# Side-chain swaps in a minibinder against a cellobiose-specific IIA component

The target is the PTS system cellobiose-specific IIA component from Longibaculum muris.

Target sequence: MKKEEMTNDTISVIQLTTQTQQFYHQAFMYVKQDNYHQAQYCLDNGNKLLLKAHQIHAKLLNQECELDLLLVHAEDMLMSLQLYKSMMKEFIDLYKTFPTLRGNKQSL

Starting binder sequence: NMSIEEEEEEFAEELLEKLRKAVKKAKKNGSEEDIERAFRNARAFLIPHPDPENNEIVDELLRELLQ

Co-folded model of the target and the binder:
Amino acid sequence: MKKEEMTNDTISVIQLTTQTQQFYHQAFMYVKQDNYHQAQYCLDNGNKLLLKAHQIHAKLLNQECELDLLLVHAEDMLMSLQLYKSMMKEFIDLYKTFPTLRGNKQSL
Amino acid sequence: NMSIEEEEEEFAEELLEKLRKAVKKAKKNGSEEDIERAFRNARAFLIPHPDPENNEIVDELLRELLQ
Repeated sequence: MKKEEMTNDTISVIQLTTQTQQFYHQAFMYVKQDNYHQAQYCLDNGNKLLLKAHQIHAKLLNQECELDLLLVHAEDMLMSLQLYKSMMKEFIDLYKTFPTLRGNKQSL
Repeated sequence: NMSIEEEEEEFAEELLEKLRKAVKKAKKNGSEEDIERAFRNARAFLIPHPDPENNEIVDELLRELLQ
């Protein structure tokens, strides 16, 4: 794989992780509003983008590419996002278990 | 049509199988190139699947190469 193509793939991973983070943030906002339908829609779209990002990253690692700061940055973003996803799953489960955490249901 | 959860699971199985094959090859050949490829496959599997059970699986596989 040419150096330019590998750099473009790394940039694509970064862009996908940023887009995924935005979907996950929006999903959590919908959960706080008791809007699980829109939350699930956002989670599904985020998960699709994240899967694509990991597929590109695995392709990069399968090649004999040199480690550079851009690739390290992309990996840092992927690892941070995996942690964010895992914590969000736990928080969503908590909100489902204890509906009183969702303040919007009490508006009259 | 496959759900995103099914796609994620299929990708995880693919990565784990590639890792197991790379470790098996490195154990047979012992070359630096094959060992490096095993580590690259371990990294590709763990970054998207960082839970403790997967860490233990990878640690066990890689320990066999470092002995």

All structures and changes in binding described here come from computational prediction, not from laboratory measurement.

## 1. E8→Y and R43→V

In the starting binder, E8 forms a salt bridge with target K85, while R43 bridges to target E75 and lies against L61. Against the target, E8→Y with R43→V makes for a far worse predicted binder. The variant cannot be placed reliably, so its contacts are unknown. Neither new side chain is charged, and the lost charge pairing is a likely cause.

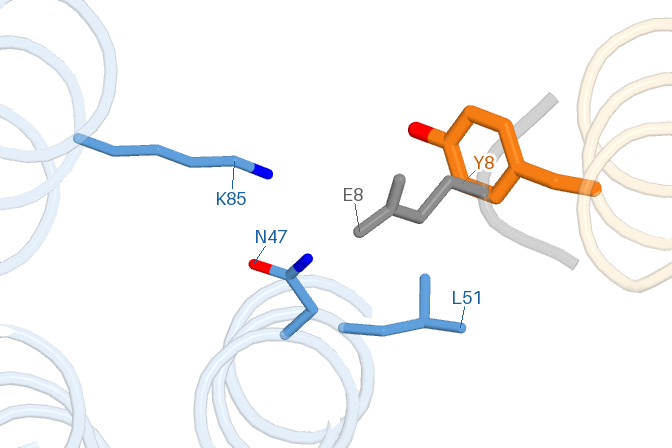
Binder E8→Y is overlaid on the earlier pose, with the old side chain gray, the new one orange and target N47, L51 and K85 blue. Each close-up shows one of several predicted models, with close polar atoms joined by dashes; the text counts only contacts that most of the models share.

## 2. F11→I and I47→R

Binder F11, on the first helix, rests against target L51, H54 and Q55, and binder I47, on the second, against target H57, E75, L78 and M79. With F11→I and I47→R, modelled binding drops sharply. No dependable complex emerges. Removing an aromatic ring and putting a long, charged side chain into a partly nonpolar site could each spoil the fit.

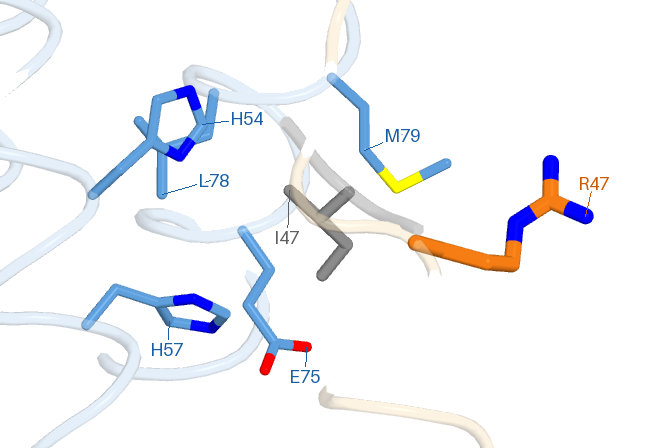
Binder I47→R is overlaid on the earlier pose among target H54, H57, E75, L78 and M79.

## 3. F11→S and R40→W

Binder F11 covers target L51, H54 and Q55, while binder R40 leans on target L61 and hydrogen-bonds to the backbone of L61, Q63 and C65. The variant with F11→S and R40→W is predicted to bind far less strongly than the working design, which is still the starting sequence. Its position on the target is uncertain. Small, polar serine probably cannot replace the ring's packing, although the swaps are not tested separately.

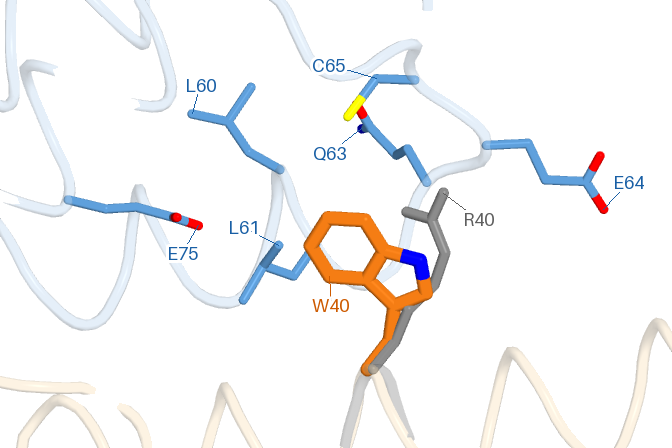
Binder R40→W is overlaid on the earlier pose near target L61, Q63, E64 and C65.

## 4. K18→R and P48→A

Binder K18 has no consistent target contact, whereas P48 touches target H54 and makes a backbone hydrogen bond to Q82. Together, K18→R and P48→A make for a better predicted binder, and both enter the working design. R18 grazes target A58 and N62, and A48 keeps the proline's contacts. Arginine's reach or a less constrained backbone at the end of the second helix may help, but neither swap can be credited alone.

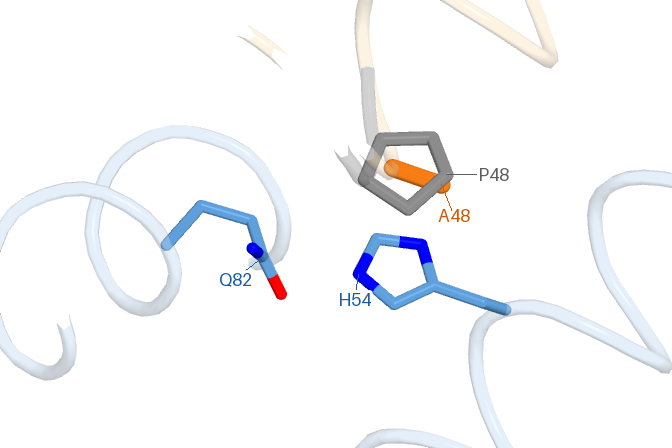
Binder P48→A is shown beside target H54 and Q82.

## 5. F11→W, R18→Q and R37→E

Binder F11 sits against target L51, H54 and Q55, R18 brushes target A58 and N62, and R37 hydrogen-bonds to the backbone of target N62. After F11→W, R18→Q and R37→E, computed binding drops. W11 keeps the ring's contacts and adds target A58, but Q18 and E37 no longer engage the target. Those losses, perhaps with an acid placed near target E64, may outweigh anything the larger ring offers.

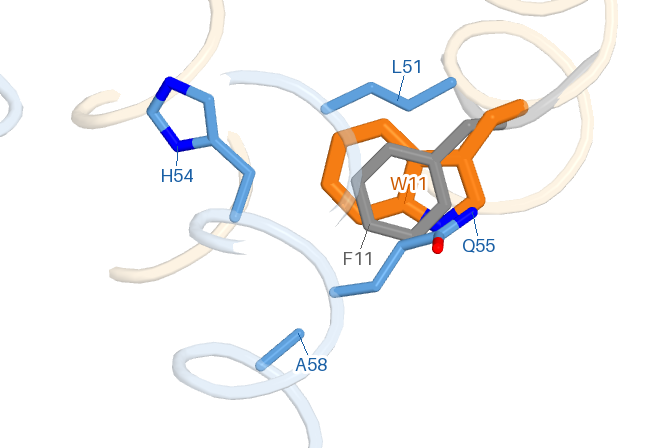
Binder F11→W is shown with target L51, H54, Q55 and A58.

## 6. N1→S and R20→I

Neither binder N1, at the start of the chain, nor R20, on the first helix, touches the target consistently. With N1→S and R20→I, the variant is expected to bind less strongly than the working design. The new residues also lack lasting contacts, so the interface does not explain the decline.

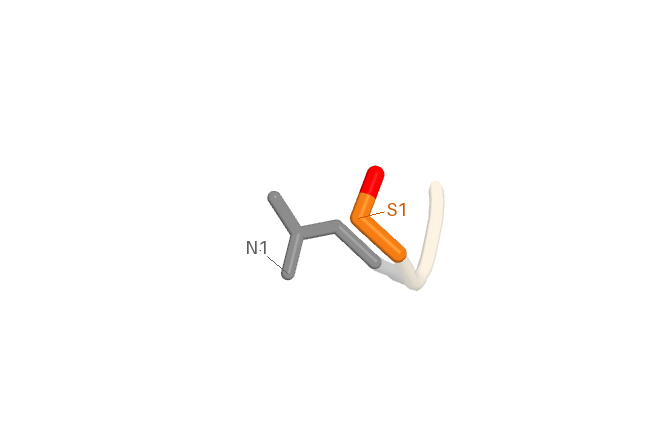
Binder N1→S is shown with no target residue close enough to draw.

## 7. E33→R and R43→N

Binder E33 lies near the like charge of target E64, and binder R43 contacts target L61 and pairs with E75. The swaps E33→R and R43→N make for a worse binder in the prediction. R33 gains a salt bridge to target E64, while N43 retains only a hydrogen bond to target E75. The new bridge apparently fails to compensate for the charge and length lost at position 43.

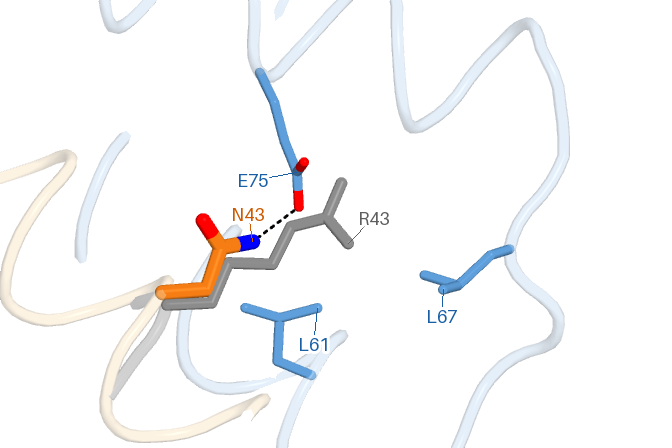
Binder R43→N is shown with target L61, L67 and E75.

## 8. E7→Q and N41→Q

Binder E7 makes only glancing contact with target L51, as does binder N41 with target N62. With E7→Q and N41→Q, modelled binding rises, and both swaps are carried forward. Q7 still just skims target L51, whereas Q41 hydrogen-bonds to target N62. Glutamine's extra methylene plausibly brings the amide within range, though removing the charge at position 7 may also contribute.

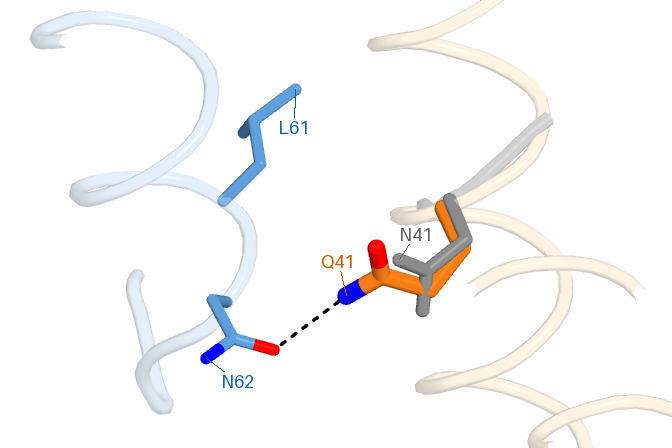
Binder N41→Q is shown beside target L61 and N62.

## 9. E33→K and R43→M

Binder E33 is close to the acidic target E64, while binder R43 lies along target L61 and E75, forming a salt bridge with the latter. The variant carrying E33→K and R43→M is predicted to bind far less strongly than the working design.

Binder K33 and R37 both bridge to target E64, and R40 gains a hydrogen bond to the backbone of target C65. M43 keeps target L61 but loses E75, and binder R40 and A44 cease to pack against L61. This suggests that charge pairing at target E64 is a poor substitute for the contacts around E75 and L61.

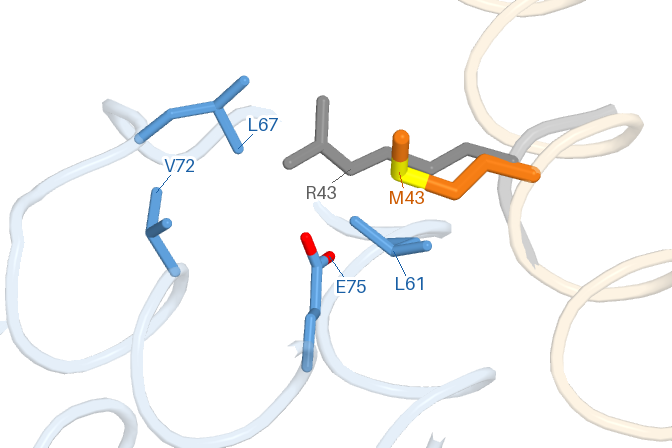
Binder R43→M is shown with target L61, L67, V72 and E75.

## 10. I4→V and R40→K

Binder I4 nestles against target N47, K48 and L51, while R40 rests on target L61 and hydrogen-bonds to the backbone of L61 and Q63. With I4→V and R40→K, computed binding falls steeply.

V4 no longer reaches target L51, K40 bonds only to the backbone of target C65, and binder A44 loses target L61. Elsewhere, binder E8 meets target L51, R37 bridges to target E64, and E5 is no longer near target D44. Although both swaps are conservative, valine is smaller and lysine lacks arginine's broad guanidinium group, so thinner packing may explain the loss.

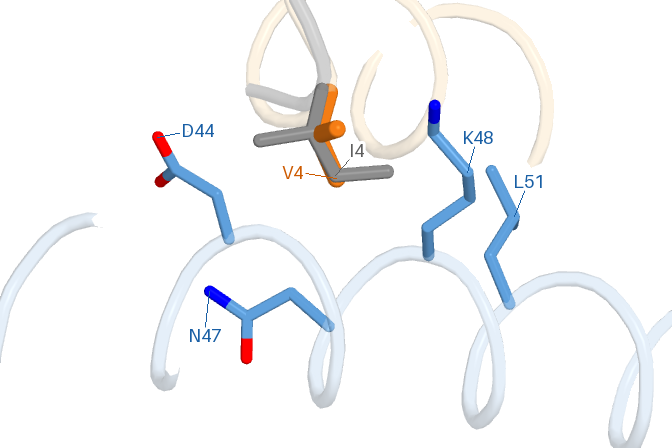
Binder I4→V is shown with target D44, N47, K48 and L51.

## 11. R40→N and I47→V

Binder R40 holds the target backbone at L61 and Q63, and binder I47 fits among target H57, E75, L78 and M79. Against the target, R40→N with I47→V makes for a much worse modelled binder. N40 loses the hydrogen bonds and scarcely reaches target L61, V47 loses target E75, and binder A44 parts from target L61. Both replacements may be too short for their sites.

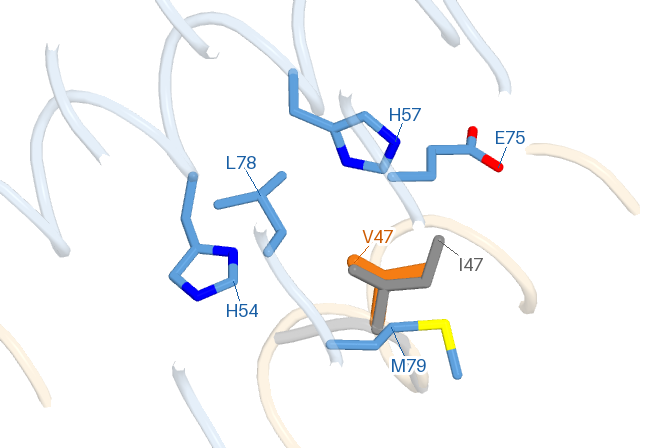
Binder I47→V is shown among target H54, H57, E75, L78 and M79.

## 12. Q7→F, R37→H and I47→T

Binder Q7 lightly touches target L51, R37 grazes target N62 and E64, and I47 contacts target H57, E75, L78 and M79. After Q7→F, R37→H and I47→T, predicted binding drops greatly. No reliable arrangement is found. A smaller, polar threonine facing target L78 and M79 is a plausible cause, but the other swaps cannot be excluded.

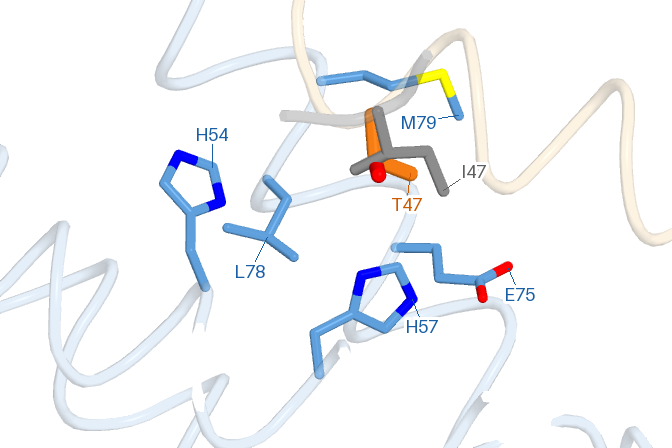
Binder I47→T is shown among target H54, H57, E75, L78 and M79.

## 13. Q41→L and R43→G

Binder Q41 hydrogen-bonds to target N62, and R43 spans target L61 and its salt-bridge partner E75. The variant with Q41→L and R43→G is expected to bind far less strongly than the working design. Its placement is too uncertain to assign contacts. Leucine cannot make the amide's hydrogen bond, while glycine removes the charged side chain and tends to destabilize helices, and any of these effects could contribute.

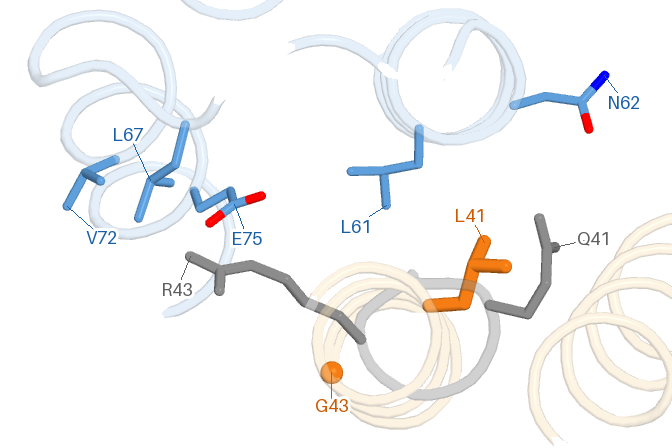
Binder R43→G and Q41→L are shown with target L61, N62, L67, V72 and E75.

## 14. I4→Y, R43→M and A48→T

Binder I4 contacts target N47, K48 and L51, and R43 engages target L61 and E75. Binder A48 touches target H54 and makes a backbone hydrogen bond to Q82. Together, I4→Y, R43→M and A48→T make for a far worse predicted binder. The complex has no trustworthy geometry. Methionine again removes the charge facing target E75, and added bulk at binder positions 4 and 48 may crowd the interface.

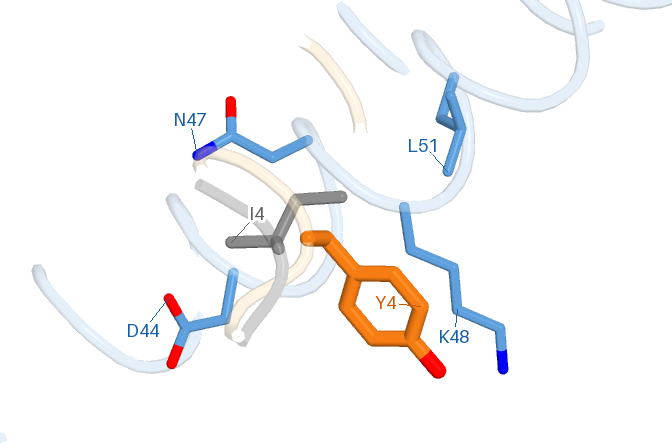
Binder I4→Y is shown with target D44, N47, K48 and L51.

## 15. E10→A, F39→M and H49→F

Binder E10 and F39, in the helices, and H49, in a loop, have no sustained target contacts. With E10→A, F39→M and H49→F, modelled binding holds roughly steady, and the swaps are not kept. A10 and M39 stay off the target, F49 brushes target Q82, and binder R37 gains a bridge to target E64. These peripheral contacts seem to add little.

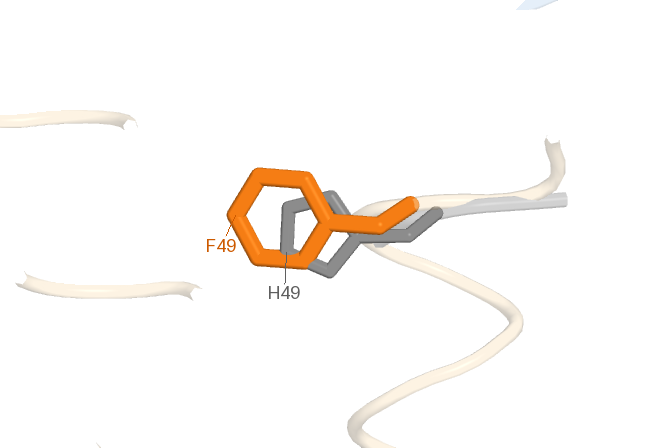
Binder H49→F is shown with no target residue close enough to draw.

## 16. R37→F, R40→W and H49→F

Binder R37 skims target N62 and E64, R40 lies on target L61 and bonds to the backbone of L61 and Q63, and binder H49 has no regular partner. The variant with R37→F, R40→W and H49→F is predicted to bind more strongly than the working design, and replaces it.

F37 rests on target N62 and W40 spreads across target L61, C65 and L67, while F49 makes no lasting contact. Binder L15 now meets target A58, Q41 shifts its hydrogen bond from target N62 to the L61 backbone, and binder P50 loses target Q82. Aromatic packing where the target helix gives way to a loop may explain the gain, though no swap is isolated. The tolerance of W40 also points to F11→S as the likelier problem in variant 3.

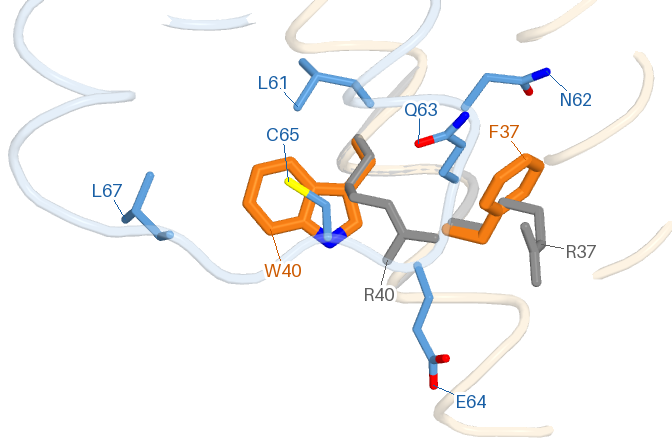
Binder R40→W and R37→F are shown with target L61, N62, E64, C65 and L67.

## 17. E36→G and W40→R

Binder E36 has no persistent target contact, while W40 covers target L61, C65 and L67. The swaps E36→G and W40→R make for an essentially unchanged predicted binder, and the working design stays as it is. R40 touches target L61 and restores the bonds to the backbone of L61 and Q63, while binder E33 comes near target E64. Arginine and tryptophan appear to serve comparably through different chemistry, so W40 alone probably does not account for the previous gain.

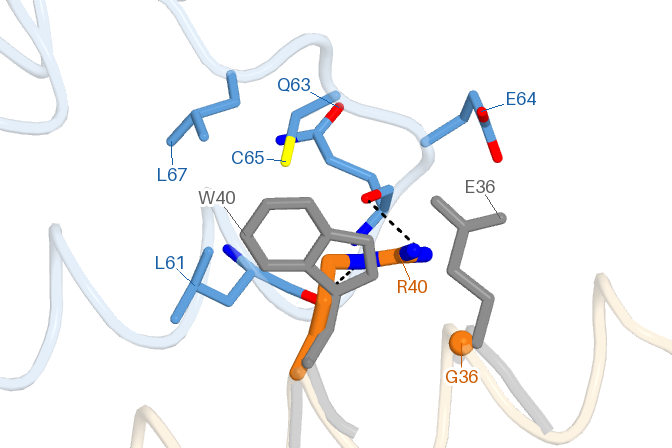
Binder W40→R and E36→G are shown with target L61, Q63, E64, C65 and L67.

## 18. E10→A, A12→R and F39→M

Binder E10 and A12, on the first helix, and F39, on the second, lack stable contacts with the target. After E10→A, A12→R and F39→M, computed binding stays about level, and the swaps are not adopted. None of the new side chains engages the target either, which probably explains their lack of effect.

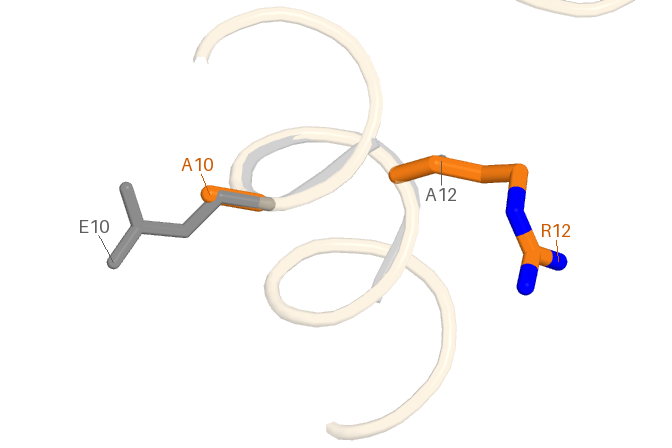
Binder E10→A and A12→R are shown with no target residue close enough to draw.

## 19. F11→N and R43→N

Binder F11 lies across target L51, H54, Q55 and A58, and R43 contacts target L61 and bridges to E75. With F11→N and R43→N, the variant is expected to bind far less strongly than the working design. It cannot be positioned with confidence. Short, neutral amides probably replace neither the aromatic surface nor the charge pair.

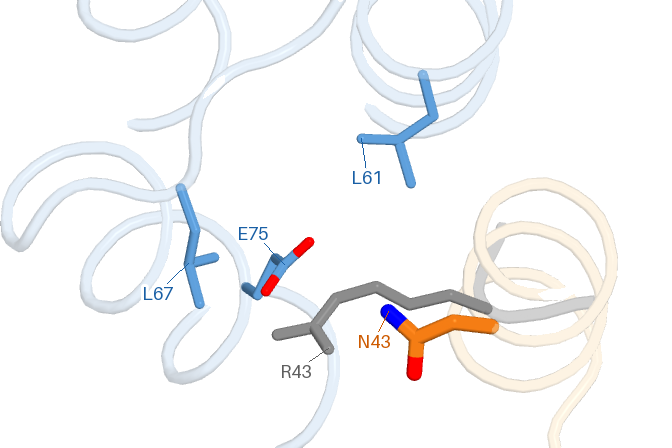
Binder R43→N is overlaid on the earlier pose near target L61, L67 and E75.

## The final design and what the target favors

The best design overall is variant 16, which is predicted to bind far better than the start. It carries E7→Q, K18→R, R37→F, R40→W, N41→Q, P48→A and H49→F.

Final binder sequence: NMSIEEQEEEFAEELLERLRKAVKKAKKNGSEEDIEFAFWQARAFLIAFPDPENNEIVDELLRELLQ

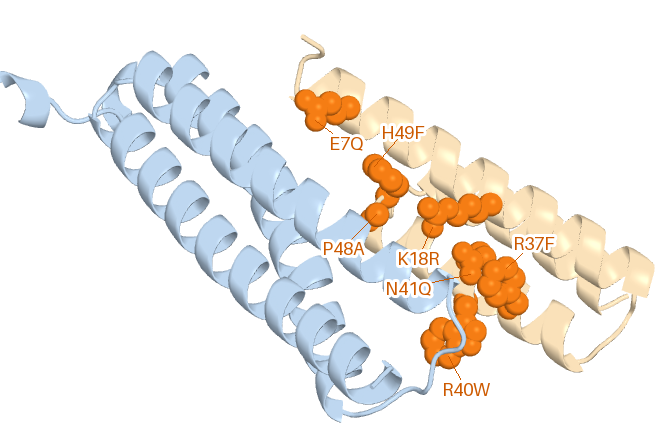
The final complex is shown with the target pale blue, the binder pale orange and the side chains that differ from the start as orange spheres.

The predictions favor keeping three original binder residues as anchors: phenylalanine at 11 against target L51, H54, Q55 and A58, arginine at 43 across target L61 and E75, and isoleucine at 47 among target H57, E75, L78 and M79. Every variant that alters one fares worse, although always alongside other swaps. Binder I4 near target L51 and E8 opposite target K85 also appear worth keeping, on thinner evidence.

Around target L61, N62 and the adjoining loop, the predictions favor a large side chain at binder position 40, either tryptophan or arginine. Arginine at 18, phenylalanine at 37 and glutamine at 41 each accompany a gain in this region, as does alanine at 48 beside target H54 and Q82.

The predictions disfavor shrinking the anchors, removing the charge at binder position 43, or relying on salt bridges to target E64 to offset such losses. Swaps away from the interface bring no predicted gain by themselves and can carry a cost.